Fitting a helical minibinder to a YbjN domain

A face built from β-strands poses a mixed chemical problem. Its exposed hydrophobic side chains offer something to bury, but amides and charged groups lie among and around them, and these need either water or a polar partner. The target here, a YbjN domain-containing protein from Flavobacteriaceae, presents such a face to a 73-residue minibinder. All structures and outcomes described below come from computer predictions, and none from experiment.

Target sequence: MGNAELKTVIQSQADEVKGQDGQWQFKINDRVLICVTDNNHNRMRIITPIVEIQKLNTEEILSALAANFHTALDVKYAISDDIMWSVFIHPLKQLTKAQARDAIEQVYSAAETFGSSYSSTHLVFPGSEESEENTDKETVPLKQG

Starting binder sequence: NKEKVKKKLKKRLDNYVKYLESKGSRKVKILSSLAKLFLRYFEDNVDDDDSDDDQEEAADNIFKFLKEFMEWV

Structure prediction before any mutation:
Amino acid sequence: MGNAELKTVIQSQADEVKGQDGQWQFKINDRVLICVTDNNHNRMRIITPIVEIQKLNTEEILSALAANFHTALDVKYAISDDIMWSVFIHPLKQLTKAQARDAIEQVYSAAETFGSSYSSTHLVFPGSEESEENTDKETVPLKQG
Amino acid sequence: NKEKVKKKLKKRLDNYVKYLESKGSRKVKILSSLAKLFLRYFEDNVDDDDSDDDQEEAADNIFKFLKEFMEWV
């Protein structure tokens, strides 16, 4: 897709949108997300900051890394400049509207469930949270903040 | 030229970081991280062949965008 279609997807899911083509910030509930596109390199990103890593213990960081394999799906937890981020990165031209909608929801949900289920969606992989038990994989220690 | 415009943008962002530090903001690291990201974005996406006015507009748009974000979060 291009910037025009991506703008339409963002507008359909966000409570409020600011910015211009290729550089958007948008709010879902109380969380602000950033979307940038790079036509020259055929890339896009959706990012949102979660927490400074100095507030995290090693088990919380390792749980986020484990979730990147299991429950974060198409997004990832990533550290940049001592901040934990929820991140989606994809080729722009090959991105579909359905994928962009899913990516926005996944970035948001992964950020909101950091410290608990570490999940990019309400749906979980079979065998991890199938029984609606506690999020007790690598996330046993919950963050306090 | 593009390099001069980028240095001006970096100076504006550094000054904004110092401003937030002086206010005791807990969000200084967020701005510092985004500033690095968007300076790289400027380098990668603003063409050397663009007019000086277009390069300046791109830099001004980045600064306004980040200022709005920091006020919003």
């Amino acid at each position: 897709m291009g910037n025009a279609e991506l703008k339409t997807v963002i507008q359909s899911q966000a409570d409020e949108v600011k910015g211009q083509d290729g550089q958007w910030q948008f709010k879902i509930n109380d969380r602000v997300l950033i979307c940038v596109t790079d036509n020259n390199h055929n890339r896009m990103r959706i990012i949102t900051p979660i927490v400074e890593i100095q507030k995290l213990n090693t088990e919380e960081i390792l749980s986020a890394l484990a979730a990147n394999f299991h429950t974060a799906l198409d997004v990832k937890y990533a550290i940049s400049d001592d901040i934990m981020w929820s991140v989606f990165i994809h080729p722009l031209k090959q991105l579909t509207k359905a994928q962009a909608r899913d990516a926005i929801e996944q970035v948001y949900s992964a950020a909101e469930t950091f410290g608990s289920s570490y999940s990019s969606t309400h749906l979980v992989f079979p065998g991890s949270e199938e029984s609606e038990e506690n999020t007790d994989k690598e996330t046993v220690p919950l963050k306090q903040g | 030229n593009k390099e001069k415009v980028k240095k001006k943008l970096k100076k504006r962002l550094d000054n904004y970081v110092k401003y937030l530090e002086s206010k005791g903001s807990r969000k200084v690291k967020i701005l510092s991280s985004l500033a690095k990201l968007f300076l790289r974005y400027f380098e990668d996406n603003v063409d050397d062949d663009d007019s000086d006015d277009d390069q300046e507009e791109a830099a001004d748009n980045i600064f306004k965008f980040l200022k709005e974000f920091m006020e919003w979060v």

The binder lays its second and third helices across the strands. Helix 2 runs from the target's Ile83 and Asp81, past Trp85 and Val36, to Asp38, while helix 3 brings aromatic side chains to the area around the target's Gln25, Val32 and Ile34. Mutations always refer to the binder. Each variant is compared with the parent sequence, meaning the best design so far, which at first is the starting binder.

The first variant is R26K, in a binder loop where Arg26 lies near a like charge, the target's Lys55. Predicted binding is essentially unchanged. Lys26 is clear of Lys55 and only grazes the target's Glu52, so exchanging one positive side chain for another seems to matter little at this edge. The parent sequence stays.

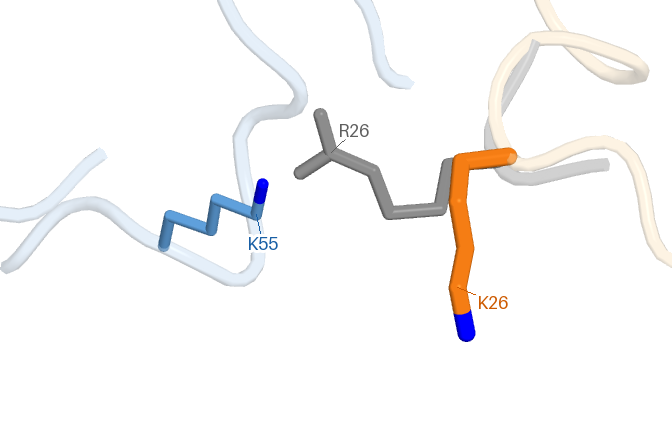
R26K near the target's Lys55, with the old side chain in gray, the new one in orange and target residues in blue. In every panel, a dashed line is a polar contact in that particular model; the text follows the consensus of the predictions, so the two can differ.

F65M alters helix 3, where Phe65 rests against the target's Gln23, Trp24, Gln25 and Ile34 and makes a backbone hydrogen bond to Gln25. Predicted binding is weaker, and Phe65 is retained. Methionine keeps the same partners, although the binder's Phe69 stops packing against Gln25. A flexible chain probably fills this spot less well than a flat ring.

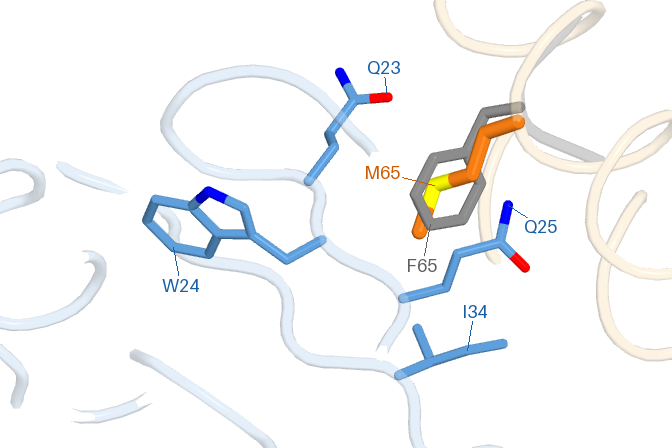
F65M with the target's Gln23, Trp24, Gln25 and Ile34.

L34Y+F65Y changes that phenylalanine along with Leu34, which sits on helix 2 against the target's Ile34 and Trp85. The pair brings a large predicted loss and is discarded. Tyr34 keeps leucine's partners, but Tyr65 leaves its site for the target's Gly19 and Gln20. That displacement is suggestive, though this variant cannot divide the blame between the mutations.

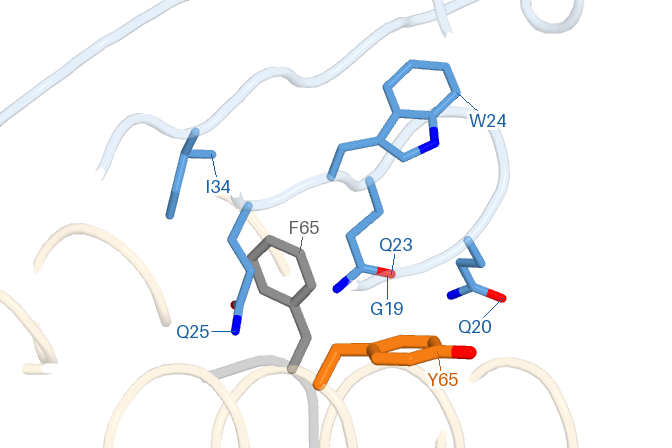
F65Y with the target's Gly19, Gln20, Gln23, Trp24, Gln25 and Ile34.

L34F changes only the leucine that meets the target's Ile34 and Trp85. It is predicted to diminish binding sharply, so Leu34 stays. Phe34 keeps both partners and also reaches the target's Ile47. Touching more is evidently not the same as fitting better, and the ring may be too bulky for helix 2 to settle comfortably.

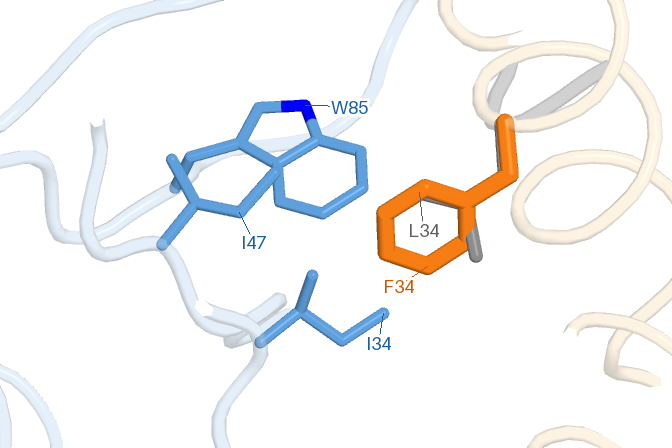
L34F with the target's Ile34, Ile47 and Trp85.

One turn along the helix, F38L replaces a ring that lies on the target's Gln23 and Val36. Computed binding is about level with the parent sequence, which is kept. Leu38 only brushes those residues, so close aromatic packing appears dispensable here, at least when a sizeable hydrophobic group remains.

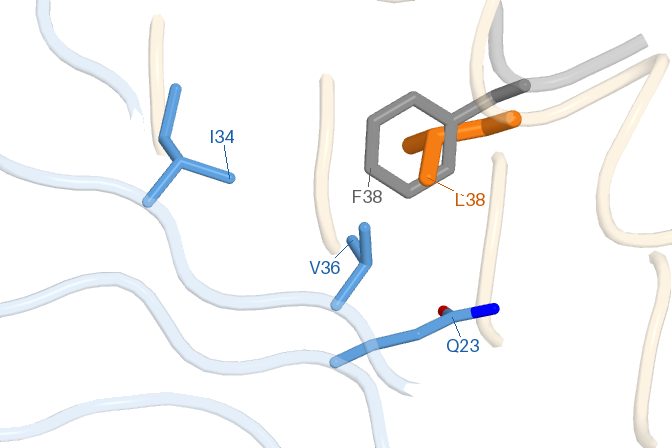
F38L with the target's Gln23, Ile34 and Val36.

D44H+N45H addresses the end of helix 2. The binder's Asp44 leans on the target's His41 and sits near the like-charged Asp38, to which Asn45 makes a hydrogen bond. There is no clear predicted change, and neither mutation is adopted. His44 makes only faint contact, while His45 hydrogen-bonds to Asp38 and to the backbone of the target's Thr37. Exposed polar bonds compete with water, which may be why the rearrangement earns nothing.

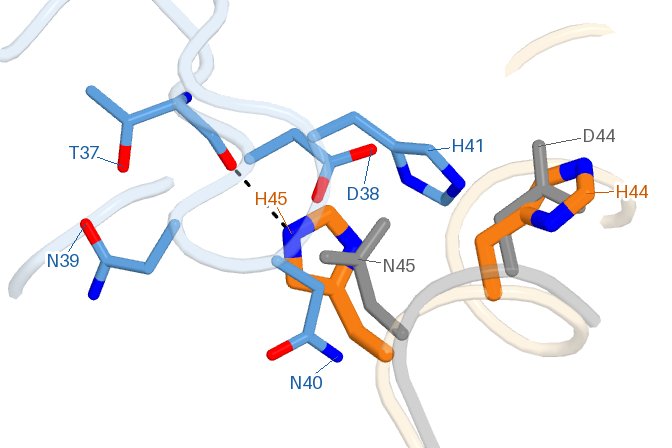
D44H and N45H with the target's Thr37, Asp38, Asn39, Asn40 and His41.

L37G+I62F changes two lightly engaged residues: Leu37 skims the target's Arg45 and Ile47, and Ile62 skims its Gln23. The combination is computed to be unfavorable and is set aside. Phe62 now packs against Gln23, but Gly37 has no lasting contact, and the binder's Phe38 loses its hold on Gln23. Glycine could loosen the helix, or the new ring could crowd its neighbor; the two effects are not separated.

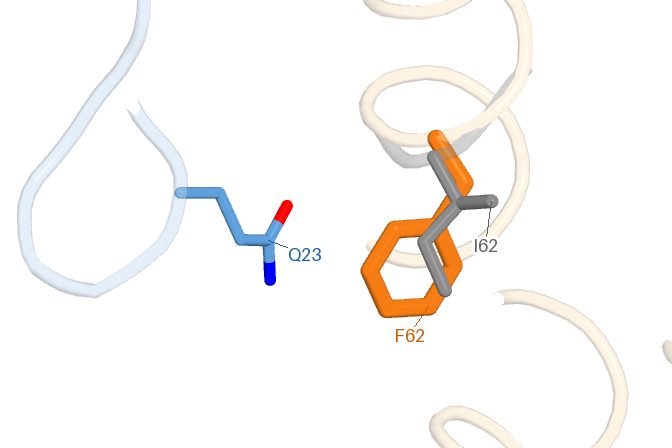
I62F beside the target's Gln23.

K29Y replaces a lysine that lies along the target's Glu52 and Ile83 and hydrogen-bonds to its Gln54. Predicted binding holds steady, leaving the parent sequence in place. Tyr29 rests on the target's Asp82 and Ile83, and the hydrogen bond to Asp81 passes from the binder's Ser33 to Ser32. This rim seems to accept alternative arrangements of similar worth.

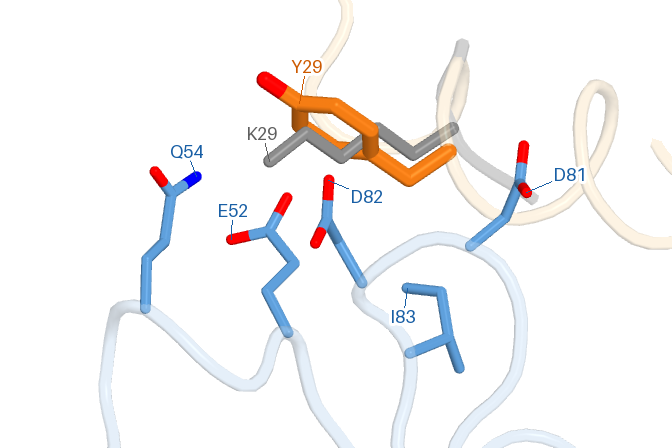
K29Y with the target's Glu52, Gln54, Asp81, Asp82 and Ile83.

I62M returns to the isoleucine that just reaches the target's Gln23. The mutation is computed to be neutral and is not kept. Methionine makes equally slight contact, as might be expected at the fringe of the interface.

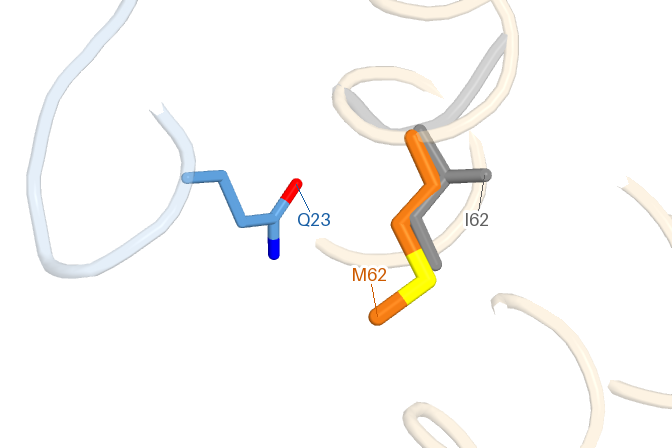
I62M beside the target's Gln23.

In S33H+Y41E, the outgoing Ser33 touches and hydrogen-bonds to the target's Asp81, while Tyr41 lies on its Gln23 and bonds to the backbone of Thr37. The result is a predicted loss, and both original residues remain. His33 bonds to the target's Ser80 and Asp81 and reaches Trp85. Glu41 meets the target's Val36 but puts a negative charge near Asp38. Repulsion is a plausible cost, although histidine may contribute too.

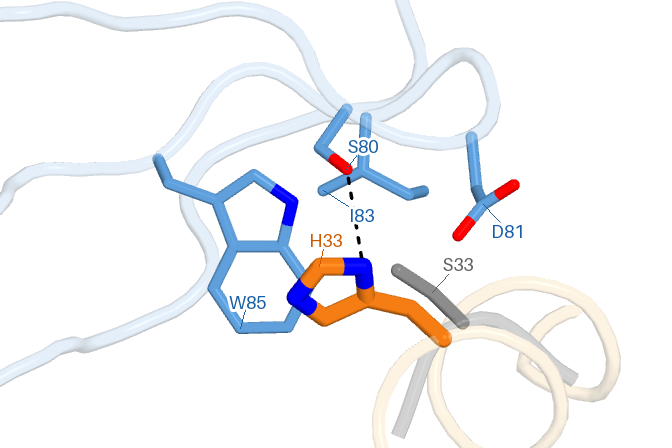
S33H with the target's Ser80, Asp81, Ile83 and Trp85.

F38A+F69L removes two rings. Phe38 covers the target's Gln23 and Val36, and Phe69 spans its Gln25, Val32, Ile34 and Pro49, with a backbone hydrogen bond to Gln25. Binding is predicted to be weaker, so the pair is dropped. Ala38 makes no persistent contact, and Leu69 no longer reaches Val32 or Pro49. Lost hydrophobic coverage is the likely cause, at either position or both.

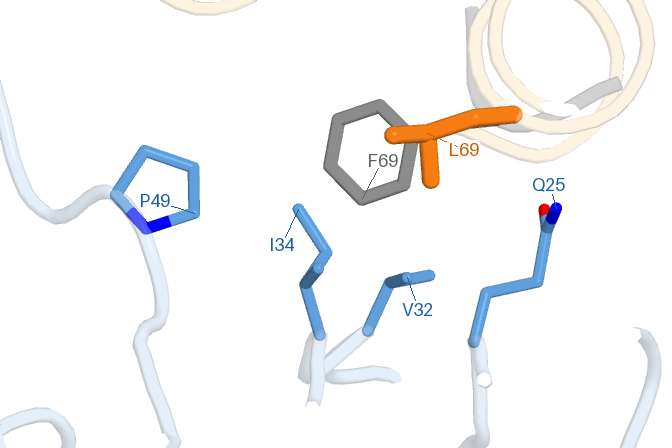
F69L with the target's Gln25, Val32, Ile34 and Pro49.

E68Q neutralizes a helix 3 glutamate that has only glancing contact with the target's Lys18 and Gln25. Predicted binding hardly moves, and the parent sequence stands. Gln68 lies against both residues and hydrogen-bonds to Gln25. The new bond may simply offset a weak attraction lost between glutamate and Lys18.

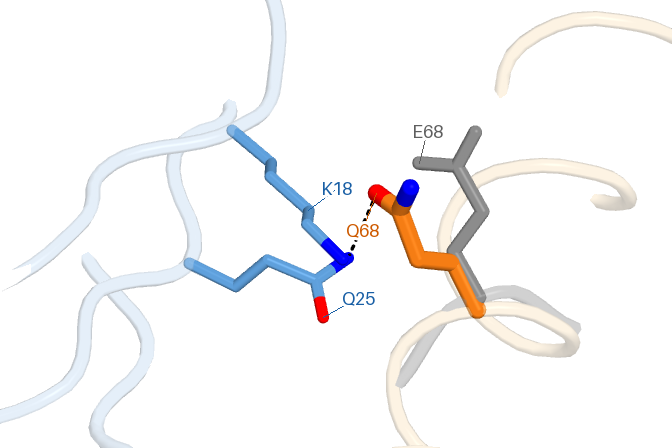
E68Q with the target's Lys18 and Gln25.

L34M again varies the leucine facing the target's Ile34 and Trp85. This mutation is predicted to diminish binding and is rejected. Methionine touches the same residues, so the contacts alone do not explain the result. Taken with L34F, it suggests that a longer or larger side chain fits poorly here.

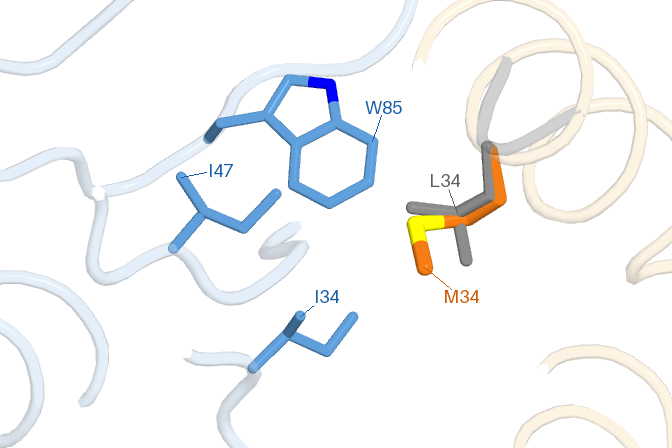
L34M with the target's Ile34, Ile47 and Trp85.

F65Y, by itself this time, adds a hydroxyl to the ring seated on the target's Gln23, Trp24, Gln25 and Ile34. Predicted binding is much weaker, and Phe65 stays. Tyr65 shifts toward Gly19 and Gln20, keeping Gln23 but losing the other partners and the backbone bond. The site probably has no room or polar partner for the hydroxyl. This mutation alone could account for the large predicted loss with L34Y+F65Y.

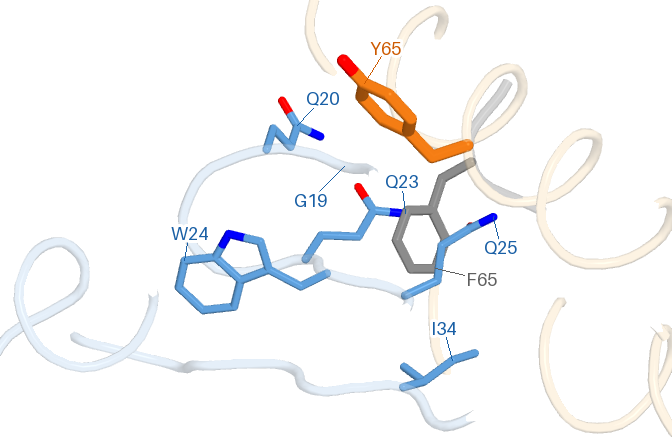
F65Y with the target's Gly19, Gln20, Gln23, Trp24, Gln25 and Ile34.

L34P+E68D changes both the leucine against the target's Ile34 and Trp85 and the glutamate loosely adjoining its Lys18 and Gln25. The pair gives a predicted gain and becomes the new parent sequence. Pro34 keeps leucine's partners, while Asp68 only grazes Gln25. Nearby contacts shift: the binder's Ser32 now packs on the target's Asp81, Ser33 makes a backbone hydrogen bond to it, and Leu37 settles on the target's Arg45. Tyr41 loses its bond to the target's Thr37. Proline usually disturbs a helix, but here its compact ring may let helix 2 seat differently. Neither mutation is tested alone, so the credit belongs to the pair.

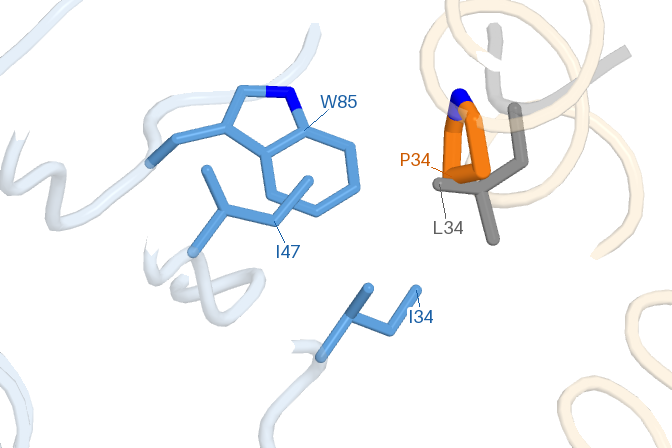
L34P with the target's Ile34, Ile47 and Trp85.

On this background, Y41L replaces a tyrosine that now rests only on the target's Gln23. It is predicted to boost binding and joins the parent sequence. Leu41 packs against the target's Val36 and Asp38. A branched hydrocarbon likely suits the valine, and unlike the earlier Glu41, which also reached Val36, it brings no negative charge toward Asp38.

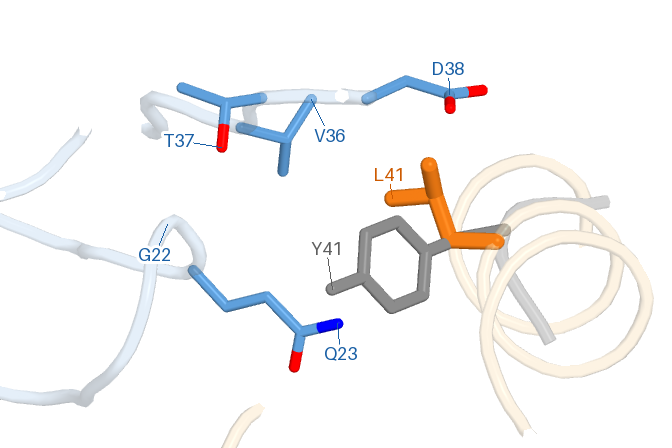
Y41L with the target's Gly22, Gln23, Val36, Thr37 and Asp38.

K36R changes the lysine that forms a salt bridge with the target's Asp81. It is computed to be strongly unfavorable, so Lys36 is kept. Arg36 preserves the salt bridge and adds packing against Asp81, which leaves the outcome unexplained by the contacts. The broader guanidinium group may sit awkwardly beside the serines that also engage this aspartate.

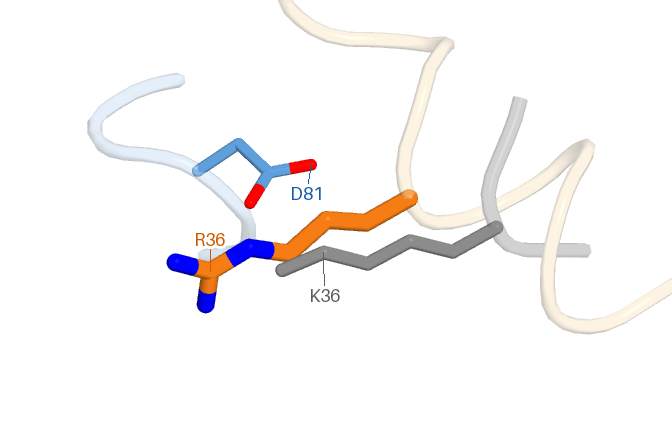
K36R beside the target's Asp81.

The best design overall carries L34P+Y41L+E68D. Its predicted binding is much stronger than that of the starting binder, and its interface is modelled with confidence.

Final binder sequence: NKEKVKKKLKKRLDNYVKYLESKGSRKVKILSSPAKLFLRLFEDNVDDDDSDDDQEEAADNIFKFLKDFMEWV

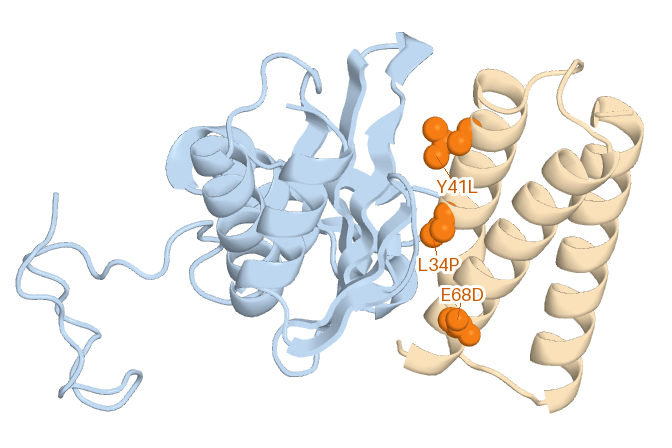
The final complex, with the target in pale blue, the binder in pale orange and the side chains that differ from the start as orange spheres.

For this target, the predictions favor a hydrophobic center of carefully matched shape. Binder position 65 prefers phenylalanine to methionine and especially to tyrosine. Phe69 and Trp72 extend the aromatic cover across the target's Gln25 and Val32, although Phe69 is changed only in a pair and Trp72 is untested. Position 34, facing the target's Ile34 and Trp85, favors a compact side chain, either leucine or proline accompanied by Asp68. Near the target's Val36, the predictions favor leucine at binder position 41 and accept phenylalanine or leucine at 38.

At the rim, the favored design surrounds the target's Asp81 with Ser32, Ser33 and Lys36, and arginine is a poor predicted substitute for that lysine. Positions 26, 29, 44, 45, 62 and 68 each tolerate a change with little computed effect, even where it adds a hydrogen bond. The clearest things to avoid are extra bulk at 34, a hydroxyl at 65 and arginine at 36. Paired mutations also counsel, less firmly, against glycine at 37, an acid at 41 and shrinking 38 and 69 together.